# Substitutions in a minibinder against a ModE family transcriptional regulator

The starting design is a 75-residue minibinder that lays one strand alongside a strand of its target, a ModE family transcriptional regulator from Pseudomonadota, and rests a helix against the neighbouring helical surface.

Target sequence, possibly a single domain of the protein: MPTQPLVRILFPAPLNLGPGKIRLMEAIHGTGSLSGAARQLHISYRRAWDMLDSLNRNCPLPLVETAAGGVRGGGARLTAEGAKLLVRYRKLEASVMALVTADATDLVKMFET

Starting binder: DYDLEKEVAKLLRKAIKKLRDAGGKERKVTVKTKPVKFWAKDGKGNLREYEVALQATLEVTPGLQLVVTLIIKIR

Predicted starting complex, target first:
Amino acid sequence: MPTQPLVRILFPAPLNLGPGKIRLMEAIHGTGSLSGAARQLHISYRRAWDMLDSLNRNCPLPLVETAAGGVRGGGARLTAEGAKLLVRYRKLEASVMALVTADATDLVKMFET
Amino acid sequence: DYDLEKEVAKLLRKAIKKLRDAGGKERKVTVKTKPVKFWAKDGKGNLREYEVALQATLEVTPGLQLVVTLIIKIR
């Protein structure tokens, strides 16, 4: 039975950025395409496209770009800003997890038997 | 970066205290901190104002779970 804490970081409106969109950015980086990312995340291509569209609408600088000349079948990559954001997000997440683990271990153990 | 972690640690400690004070009364407890505003540099070196709040949920069900949600607004 896992008792390990979970950490979520949310940037609300106007950015509307959270774990789901972060996983999409990672999958785009790893697969090089929107369709590959959708398959990896087990979501429809349409849903992945909607998430990508939202990412790019909500940020003054694009976080994901399509292949030169536009997307016809899922070519996509992170921009420099997207790559930087991803690194910073995961670094912050790891730091928060370390703090949670250090400060909350006794609380969680109080409920284990 | 470092200033954000420091503020998050303060918020986390407050949330953990609230959970301990409420613990054992309900199967699911959610606590929230009051938002804190502070200035820190963004990736370009520009100062930006951040507003950060923390929500913590402790659920006493099979597989006891602590979920910490950090809510960050950038102005």
């Amino acid at each position: 039975m896992p008792t390990q804490p979970l950490v979520r970081i949310l940037f609300p409106a106007p950015l509307n950025l959270g774990p789901g969109k972060i996983r999409l950015m990672e999958a785009i980086h790893g697969t090089g395409s929107l369709s590959g990312a959708a398959r990896q995340l087990h979501i429809s291509y349409r849903r992945a496209w909607d998430m990508l569209d939202s990412l790019n609408r909500n940020c003054p600088l694009p976080l994901v770009e399509t292949a030169a000349g536009g997307v016809r079948g899922g070519g996509a990559r992170l921009t420099a800003e997207g790559a930087k954001l991803l690194v910073r997000y995961r670094k912050l997440e790891a730091s928060v997890m370390a703090l949670v683990t250090a400060d909350a271990t006794d609380l969680v153990k109080m409920f284990e038997t | 970066d470092y200033d954000l972690e420091k503020e998050v640690a303060k918020l986390l400690r407050k949330a953990i205290k609230k959970l301990r004070d409420a613990g054992g009364k309900e199967r699911k407890v959610t606590v929230k901190t009051k938002p804190v505003k502070f200035w820190a540099k963004d990736g370009k070196g520009n100062l930006r104002e951040y507003e950060v709040a923390l929500q913590a949920t402790l659920e006493v069900t099979p597989g006891l779970q602590l979920v910490v949600t950090l809510i960050i607004k950038i102005r």

The binder's fourth strand pairs through the backbones of Leu66, Val68, Leu70 and Ile72 with target Leu6, Arg8 and Leu10. On the binder's helix, Leu12 lies against target Leu99 and Val100, and Leu19 against target Leu107. Binder Leu58, Val60 and Leu64 gather around target Phe111, while binder Asp1 forms a salt bridge with target Arg88. All structures and effects on binding here are a prediction model's presumably reasonable guesses, not measurements. Every substitution is in the binder.

1. Leu66→Val is predicted to be severely damaging. Leu66, in the pairing strand, hydrogen bonds to the backbone of target Leu6 and rests its side chain on target Val100. Valine suits a strand but has less reach, which may matter in this starting background, although the mutant has no reliable pose in which to check.

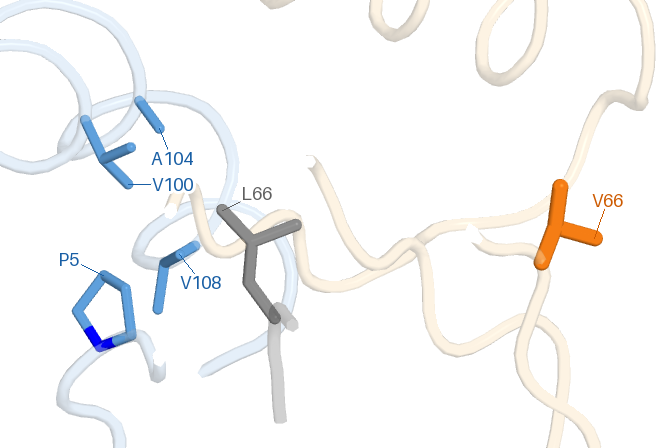
Leu66→Val laid onto the earlier pose, with the old side chain gray, the new one orange, and target Pro5, Val100, Ala104 and Val108 blue. Dashes in these pictures mark polar contacts in a single prediction; some don't hold up in repeat predictions, and the text doesn't count them.

2. Gly24→Tyr/Leu70→Tyr underperforms the starting design in silico. Gly24, in a loop, only grazes target Phe111, whereas Leu70 pairs with target Arg8 and Leu10 and packs against Ile9 between them. The mutant docks differently, with Tyr24 on target Leu92 and Tyr70 on target Pro5. The original arrangement may not accommodate an added ring, but either tyrosine could be responsible.

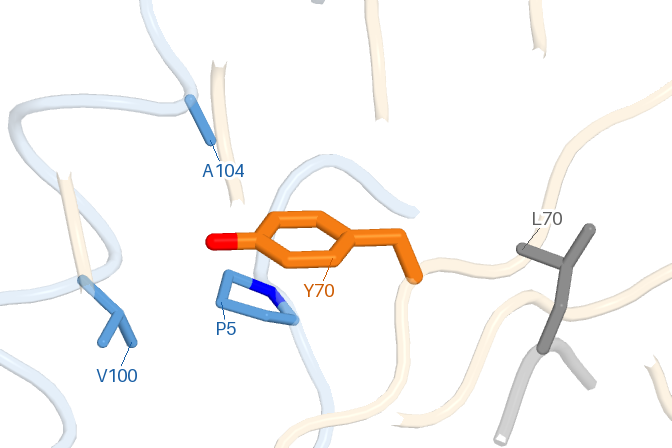
Leu70→Tyr near target Pro5, Val100 and Ala104, with the old binder laid onto the new pose.

3. With Leu70→Arg/Ile71→Met, predicted affinity is much lower. These strand residues ordinarily meet target Ile9 and Pro12, respectively, and the mutant cannot be placed with confidence. A charge against nonpolar target Ile9 is a plausible cause, though its effect cannot be separated from that of the methionine.

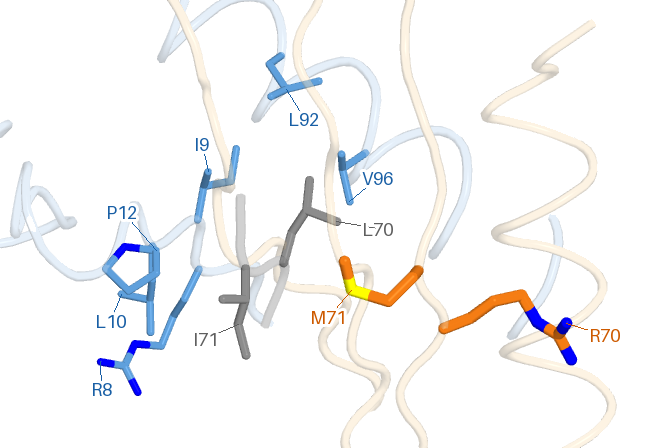
Leu70→Arg/Ile71→Met superposed on the earlier pose, with target Arg8, Ile9, Leu10, Pro12, Leu92 and Val96.

4. The modelled interaction gets far weaker with Glu5→Tyr/Thr69→Ser. Glu5 on the helix brushes target Ser95, and Thr69 on the pairing strand leans on target Leu10. Serine gives up a methyl group and some strand preference, while tyrosine adds bulk. Either might explain why no convincing complex emerges.

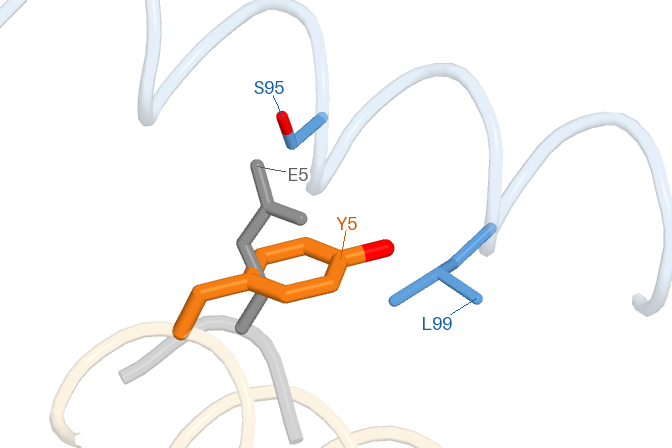
Glu5→Tyr beside target Ser95 and Leu99.

5. Gly23→Phe/Asp42→Lys underperforms badly in silico. Gly23, in a loop, is only just in contact with target Phe111, as is Asp42, in the second strand, with target Arg88. The mutant's placement is uncertain, and such light contacts explain little. Lost loop flexibility and a positive charge near the target arginine are both possibilities.

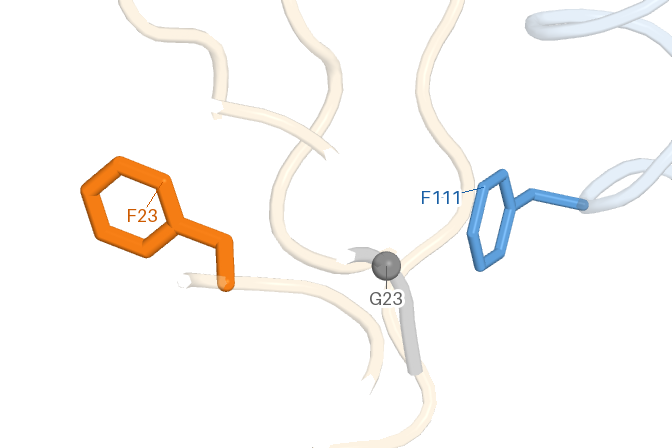
Gly23→Phe overlaid on the earlier pose, next to target Phe111.

6. Predicted affinity falls steeply for Leu12→Phe/Leu66→Val. Both leucines touch target Val100, one from the helix and one from the strand, and the mutant has no dependable pose. Val66 alone has a similar effect in this background, so the result says little about Phe12.

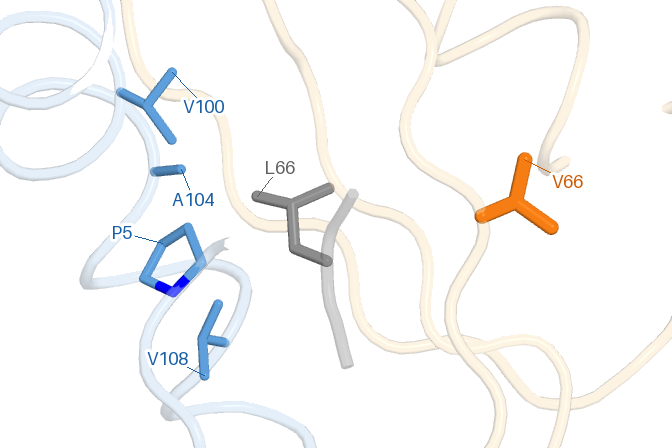
Leu66→Val in the earlier pose, among target Pro5, Val100, Ala104 and Val108.

7. Ala40→Gly/Lys73→Arg is predicted to be advantageous and becomes the best design so far. Position 40, in the second strand, makes no lasting target contact with either residue. Near the end of the pairing strand, Lys73 scarcely reaches target Pro12, but Arg73 packs against it. Arginine's flat guanidinium group may offer the proline ring a broader surface, although an indirect contribution from Gly40 cannot be excluded. Both substitutions are carried forward.

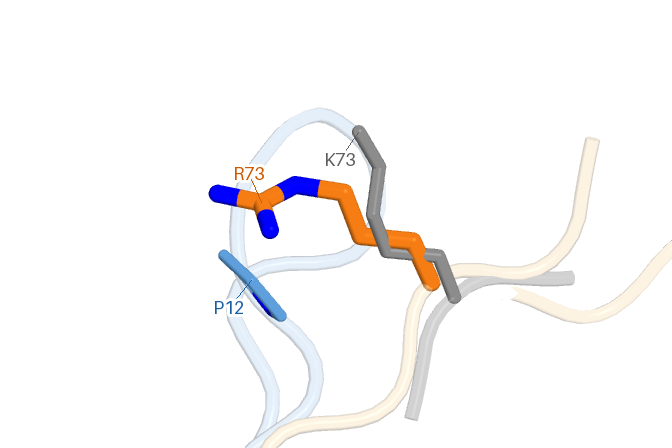
Lys73→Arg beside target Pro12.

8. Against this new background, Val60→Leu makes the modelled interaction much weaker. Val60, in the third strand, sits against target Phe111, and with leucine there the binder finds no reliable position. Since both side chains are hydrophobic, the likely issue is shape: the compact, β-branched valine may fit the space and support the strand better.

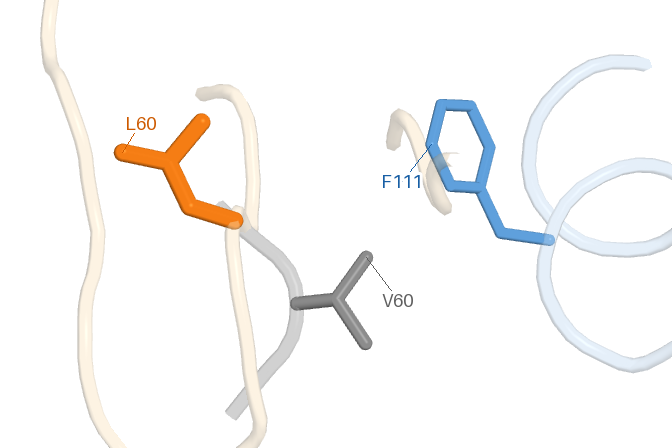
Val60→Leu laid onto the earlier pose, with target Phe111.

9. Asp1→Gly/Ile16→Met is predicted to be highly damaging. It removes the carboxylate that pairs with target Arg88 and puts a flexible side chain where the helix meets target Asp103 and Leu107. Lost charge pairing and looser packing could both contribute, but there is no trustworthy pose to inspect.

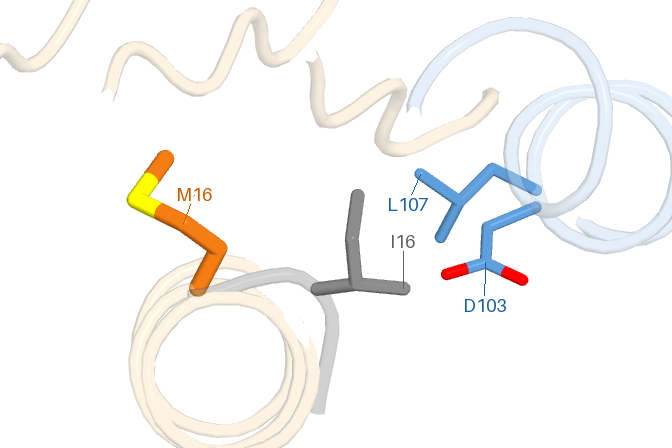
Ile16→Met superposed on the earlier pose, near target Asp103 and Leu107.

10. Arg13→Asn gives a far lower predicted affinity. Arg13, on the helix, only skims target Asp103, so the contacts hardly account for the loss of a well-defined complex. Asparagine is a poorer helix former, and it also gives up any longer-range attraction to that aspartate.

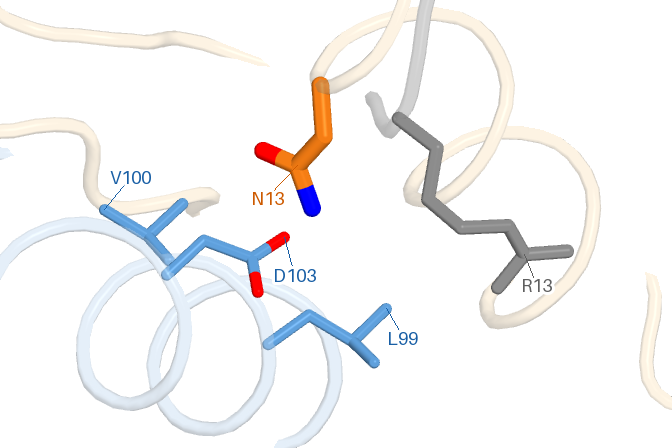
Arg13→Asn overlaid on the earlier pose, with target Leu99, Val100 and Asp103.

11. Gln65→Leu/Leu66→Phe is predicted to be tolerated, without a gain, and is not kept. Leu65 loses the glutamine's hydrogen bond to the backbone of target Gln4 and lightly touches target Thr3 and Leu6. Phe66 preserves the pairing with target Leu6 and packs against target Pro5 and Val100. Elsewhere, binder Thr69 gains a hydrogen bond to target Arg8, and binder Ile16 leaves target Leu107. There appears to be room for a ring at 66, with gains and losses perhaps cancelling.

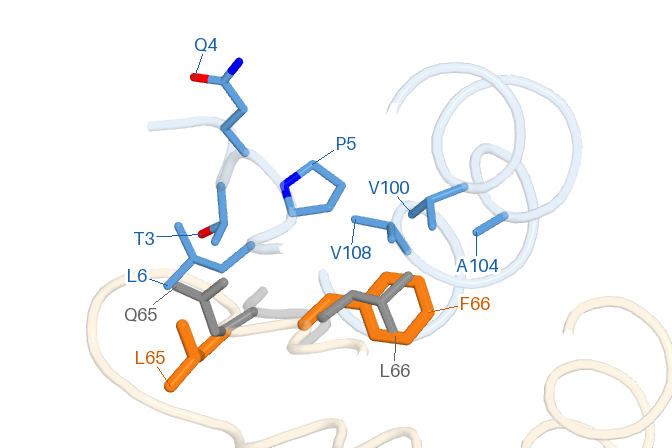
Gln65→Leu/Leu66→Phe with target Thr3 through Leu6, Val100, Ala104 and Val108.

12. Lys6→Ala leaves predicted affinity about the same, and the lysine stays. Neither side chain at this helix position steadily engages the target, which fits the neutral result. The hydrogen bond from binder Thr69 to target Arg8 appears again, without evident benefit.

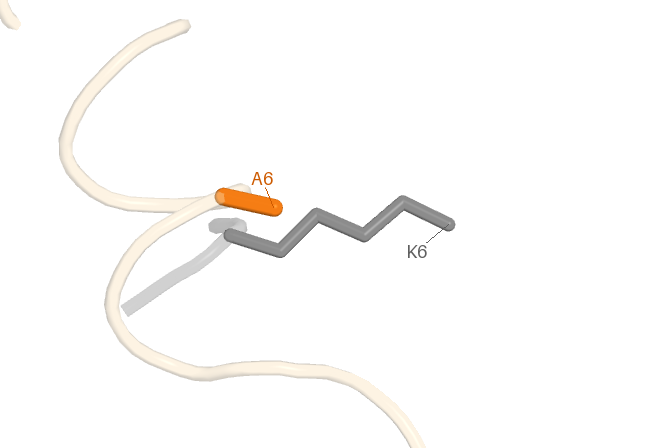
Lys6→Ala, with no target residue close enough to be drawn.

13. Leu11→Val/Glu26→Val underperforms the best design so far by a wide margin in silico. Leu11, in the helix, has no persistent target contact, and Glu26, in a loop, merely grazes target Phe111. The contacts do not explain why the docking becomes uncertain. The cause may lie in the binder's own fold, since valine is less suited to a helix than leucine.

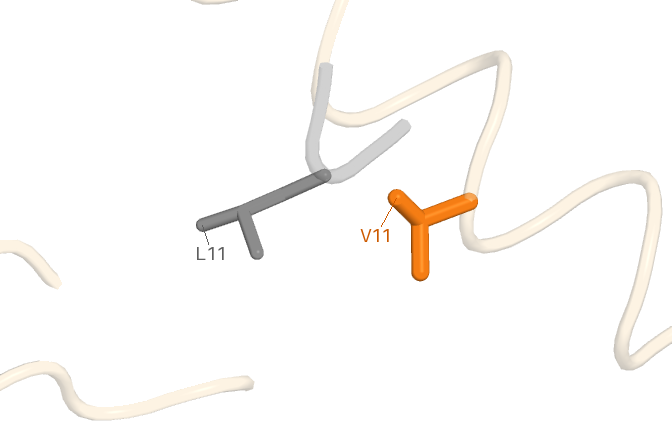
Leu11→Val laid onto the earlier pose, with no target residue near enough to show.

14. The modelled interaction is essentially unchanged by Gly63→Ser. The serine turns a glancing loop contact with target Thr3 into a hydrogen bond. So near the target's terminus, that bond may do little more than replace one to water. Gly63 is retained.

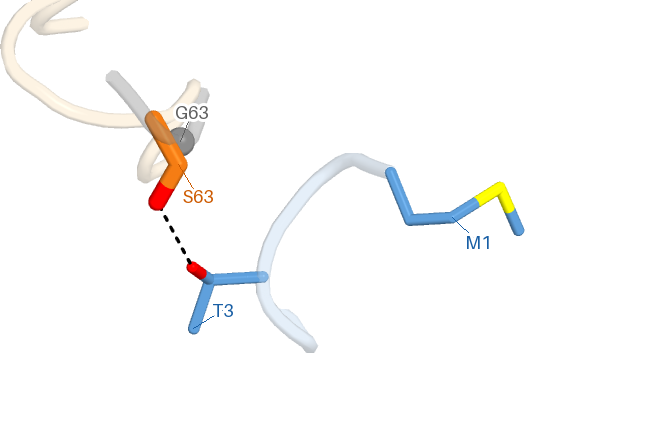
Gly63→Ser near target Met1 and Thr3.

15. Predicted affinity is lower for Asp1→Leu/Gly23→Arg. Arg23 settles against target Met110 and Phe111, which the glycine hardly reaches, but Leu1 loses the salt bridge to target Arg88 and finds no steady partner. The added packing may fail to repay that loss, or the arginine may carry its own cost in the loop.

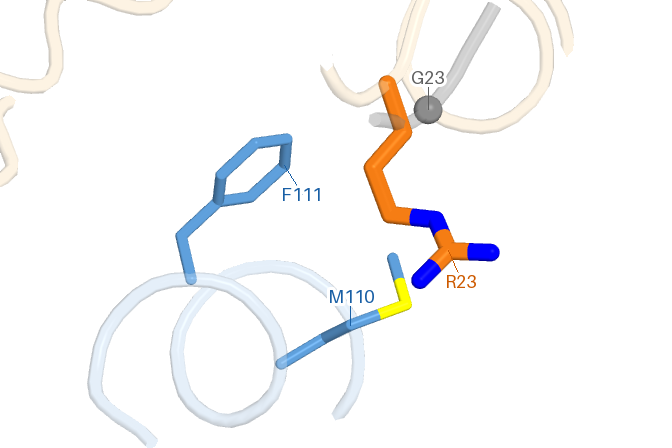
Gly23→Arg beside target Met110 and Phe111.

16. Asp1→Asn/Glu5→Trp weakens the modelled interaction. Glu5 by now rests on target Ser95, and tryptophan extends that contact to target Val96 and Leu99, while binder Ile71 picks up target Leu10. Neutral Asn1, however, lets go of target Arg88. Every mutant lacking Asp1 has fared worse, which suggests that its charge is useful, although each also carries a second substitution.

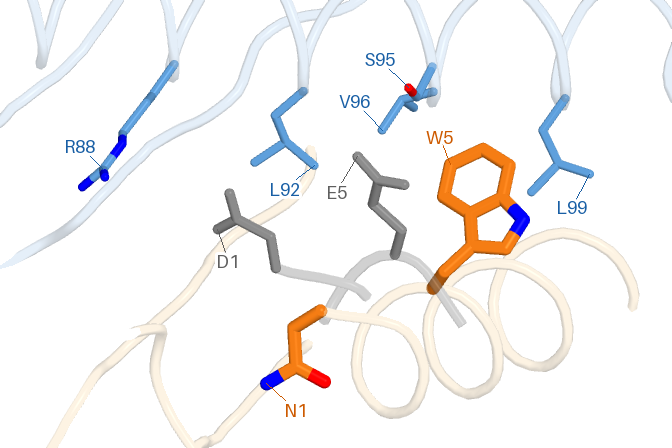
Asp1→Asn/Glu5→Trp with target Arg88, Leu92, Ser95, Val96 and Leu99.

17. Leu64→Gly greatly outperforms the best design so far in silico and takes its place. Leu64, at the start of the pairing strand, presses on target Val108, whereas glycine only brushes that residue and target Thr3. The surrounding contacts shift: binder Val8 gains target Leu92, binder Leu12 moves from target Val100 to Val96, and binder Arg27 gains target Phe111. Meanwhile, binder Arg20 and Leu58 lose their packing with target Met110 and Phe111, respectively. Removing the side chain, or freeing the backbone, may let the whole binder seat more comfortably.

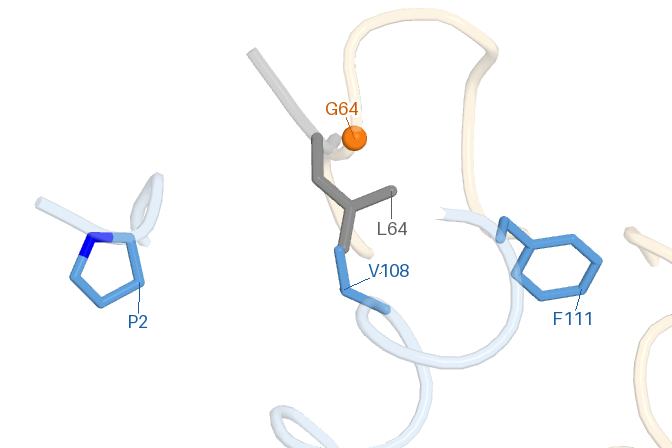
Leu64→Gly with target Pro2, Val108 and Phe111.

18. Leu66→Val, now alongside Gly64, is predicted to be tolerated but brings no gain, so Leu66 stays. Valine keeps the backbone pairing with target Leu6 and the packing against target Pro5, Val100 and Ala104, though binder Val68 loses touch with target Val7. The same substitution is severely damaging in the modelled starting design, so the requirement at 66 seems to depend on how the rest of the binder sits.

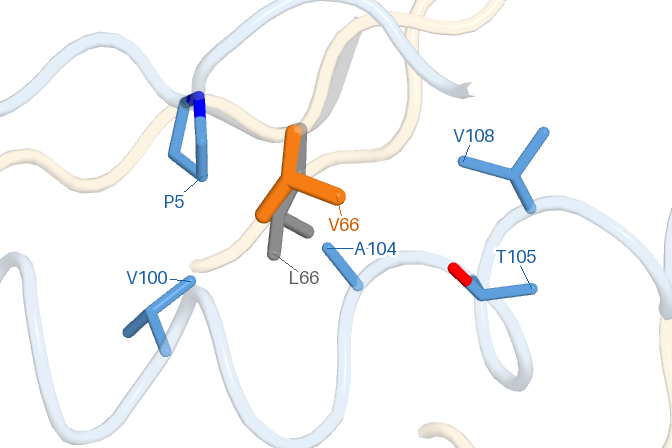
Leu66→Val among target Pro5, Val100, Ala104, Thr105 and Val108.

The best design overall is mutant 17, which carries Ala40→Gly/Leu64→Gly/Lys73→Arg. It far outperforms the start in silico, and its interface is predicted with confidence.

Final binder: DYDLEKEVAKLLRKAIKKLRDAGGKERKVTVKTKPVKFWGKDGKGNLREYEVALQATLEVTPGGQLVVTLIIRIR

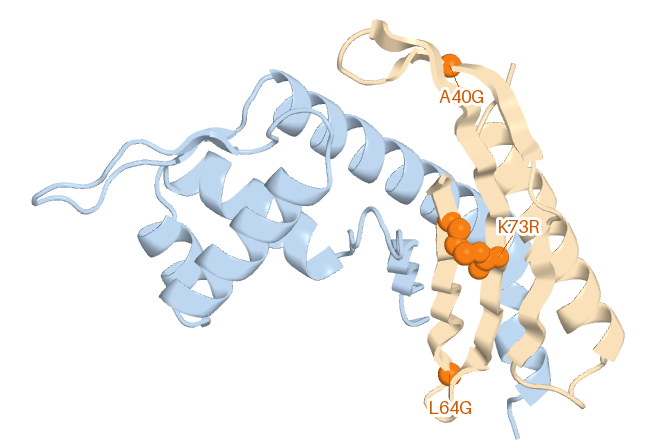
The whole final complex, with the target pale blue, the binder pale orange, and the side chains that differ from the start as orange spheres.

The predictions favor a binder whose strand, from 66 to 72, pairs with target Leu6, Arg8 and Leu10 and presents nonpolar side chains to the adjoining surface. Binder Val68 covers target Val7 and Val100, Leu70 covers target Ile9, and Ile72 and Ile74 cover target Phe11. Leucine is the dependable choice at 66, with phenylalanine or valine accepted in particular backgrounds. At the ends of this strand, the predictions favor glycine over leucine at 64 and, tested only together with Gly40, arginine at 73 against target Pro12.

Along the target's helical surface, they favor aliphatic side chains at binder positions 8, 12, 16 and 19, arginines at 13 and 20 near target Asp103 and Asp106, and a compact Val60 against target Val108 and Phe111. Binder Asp1 seems worth keeping, although its salt bridge is not among the final design's steady contacts. The predictions argue against leucine at 60 and asparagine at 13 and, less certainly because they come in double mutants, against arginine or tyrosine at 70. They also give no support to adding bulk merely to gain contacts, since the largest predicted improvement comes from removing a side chain.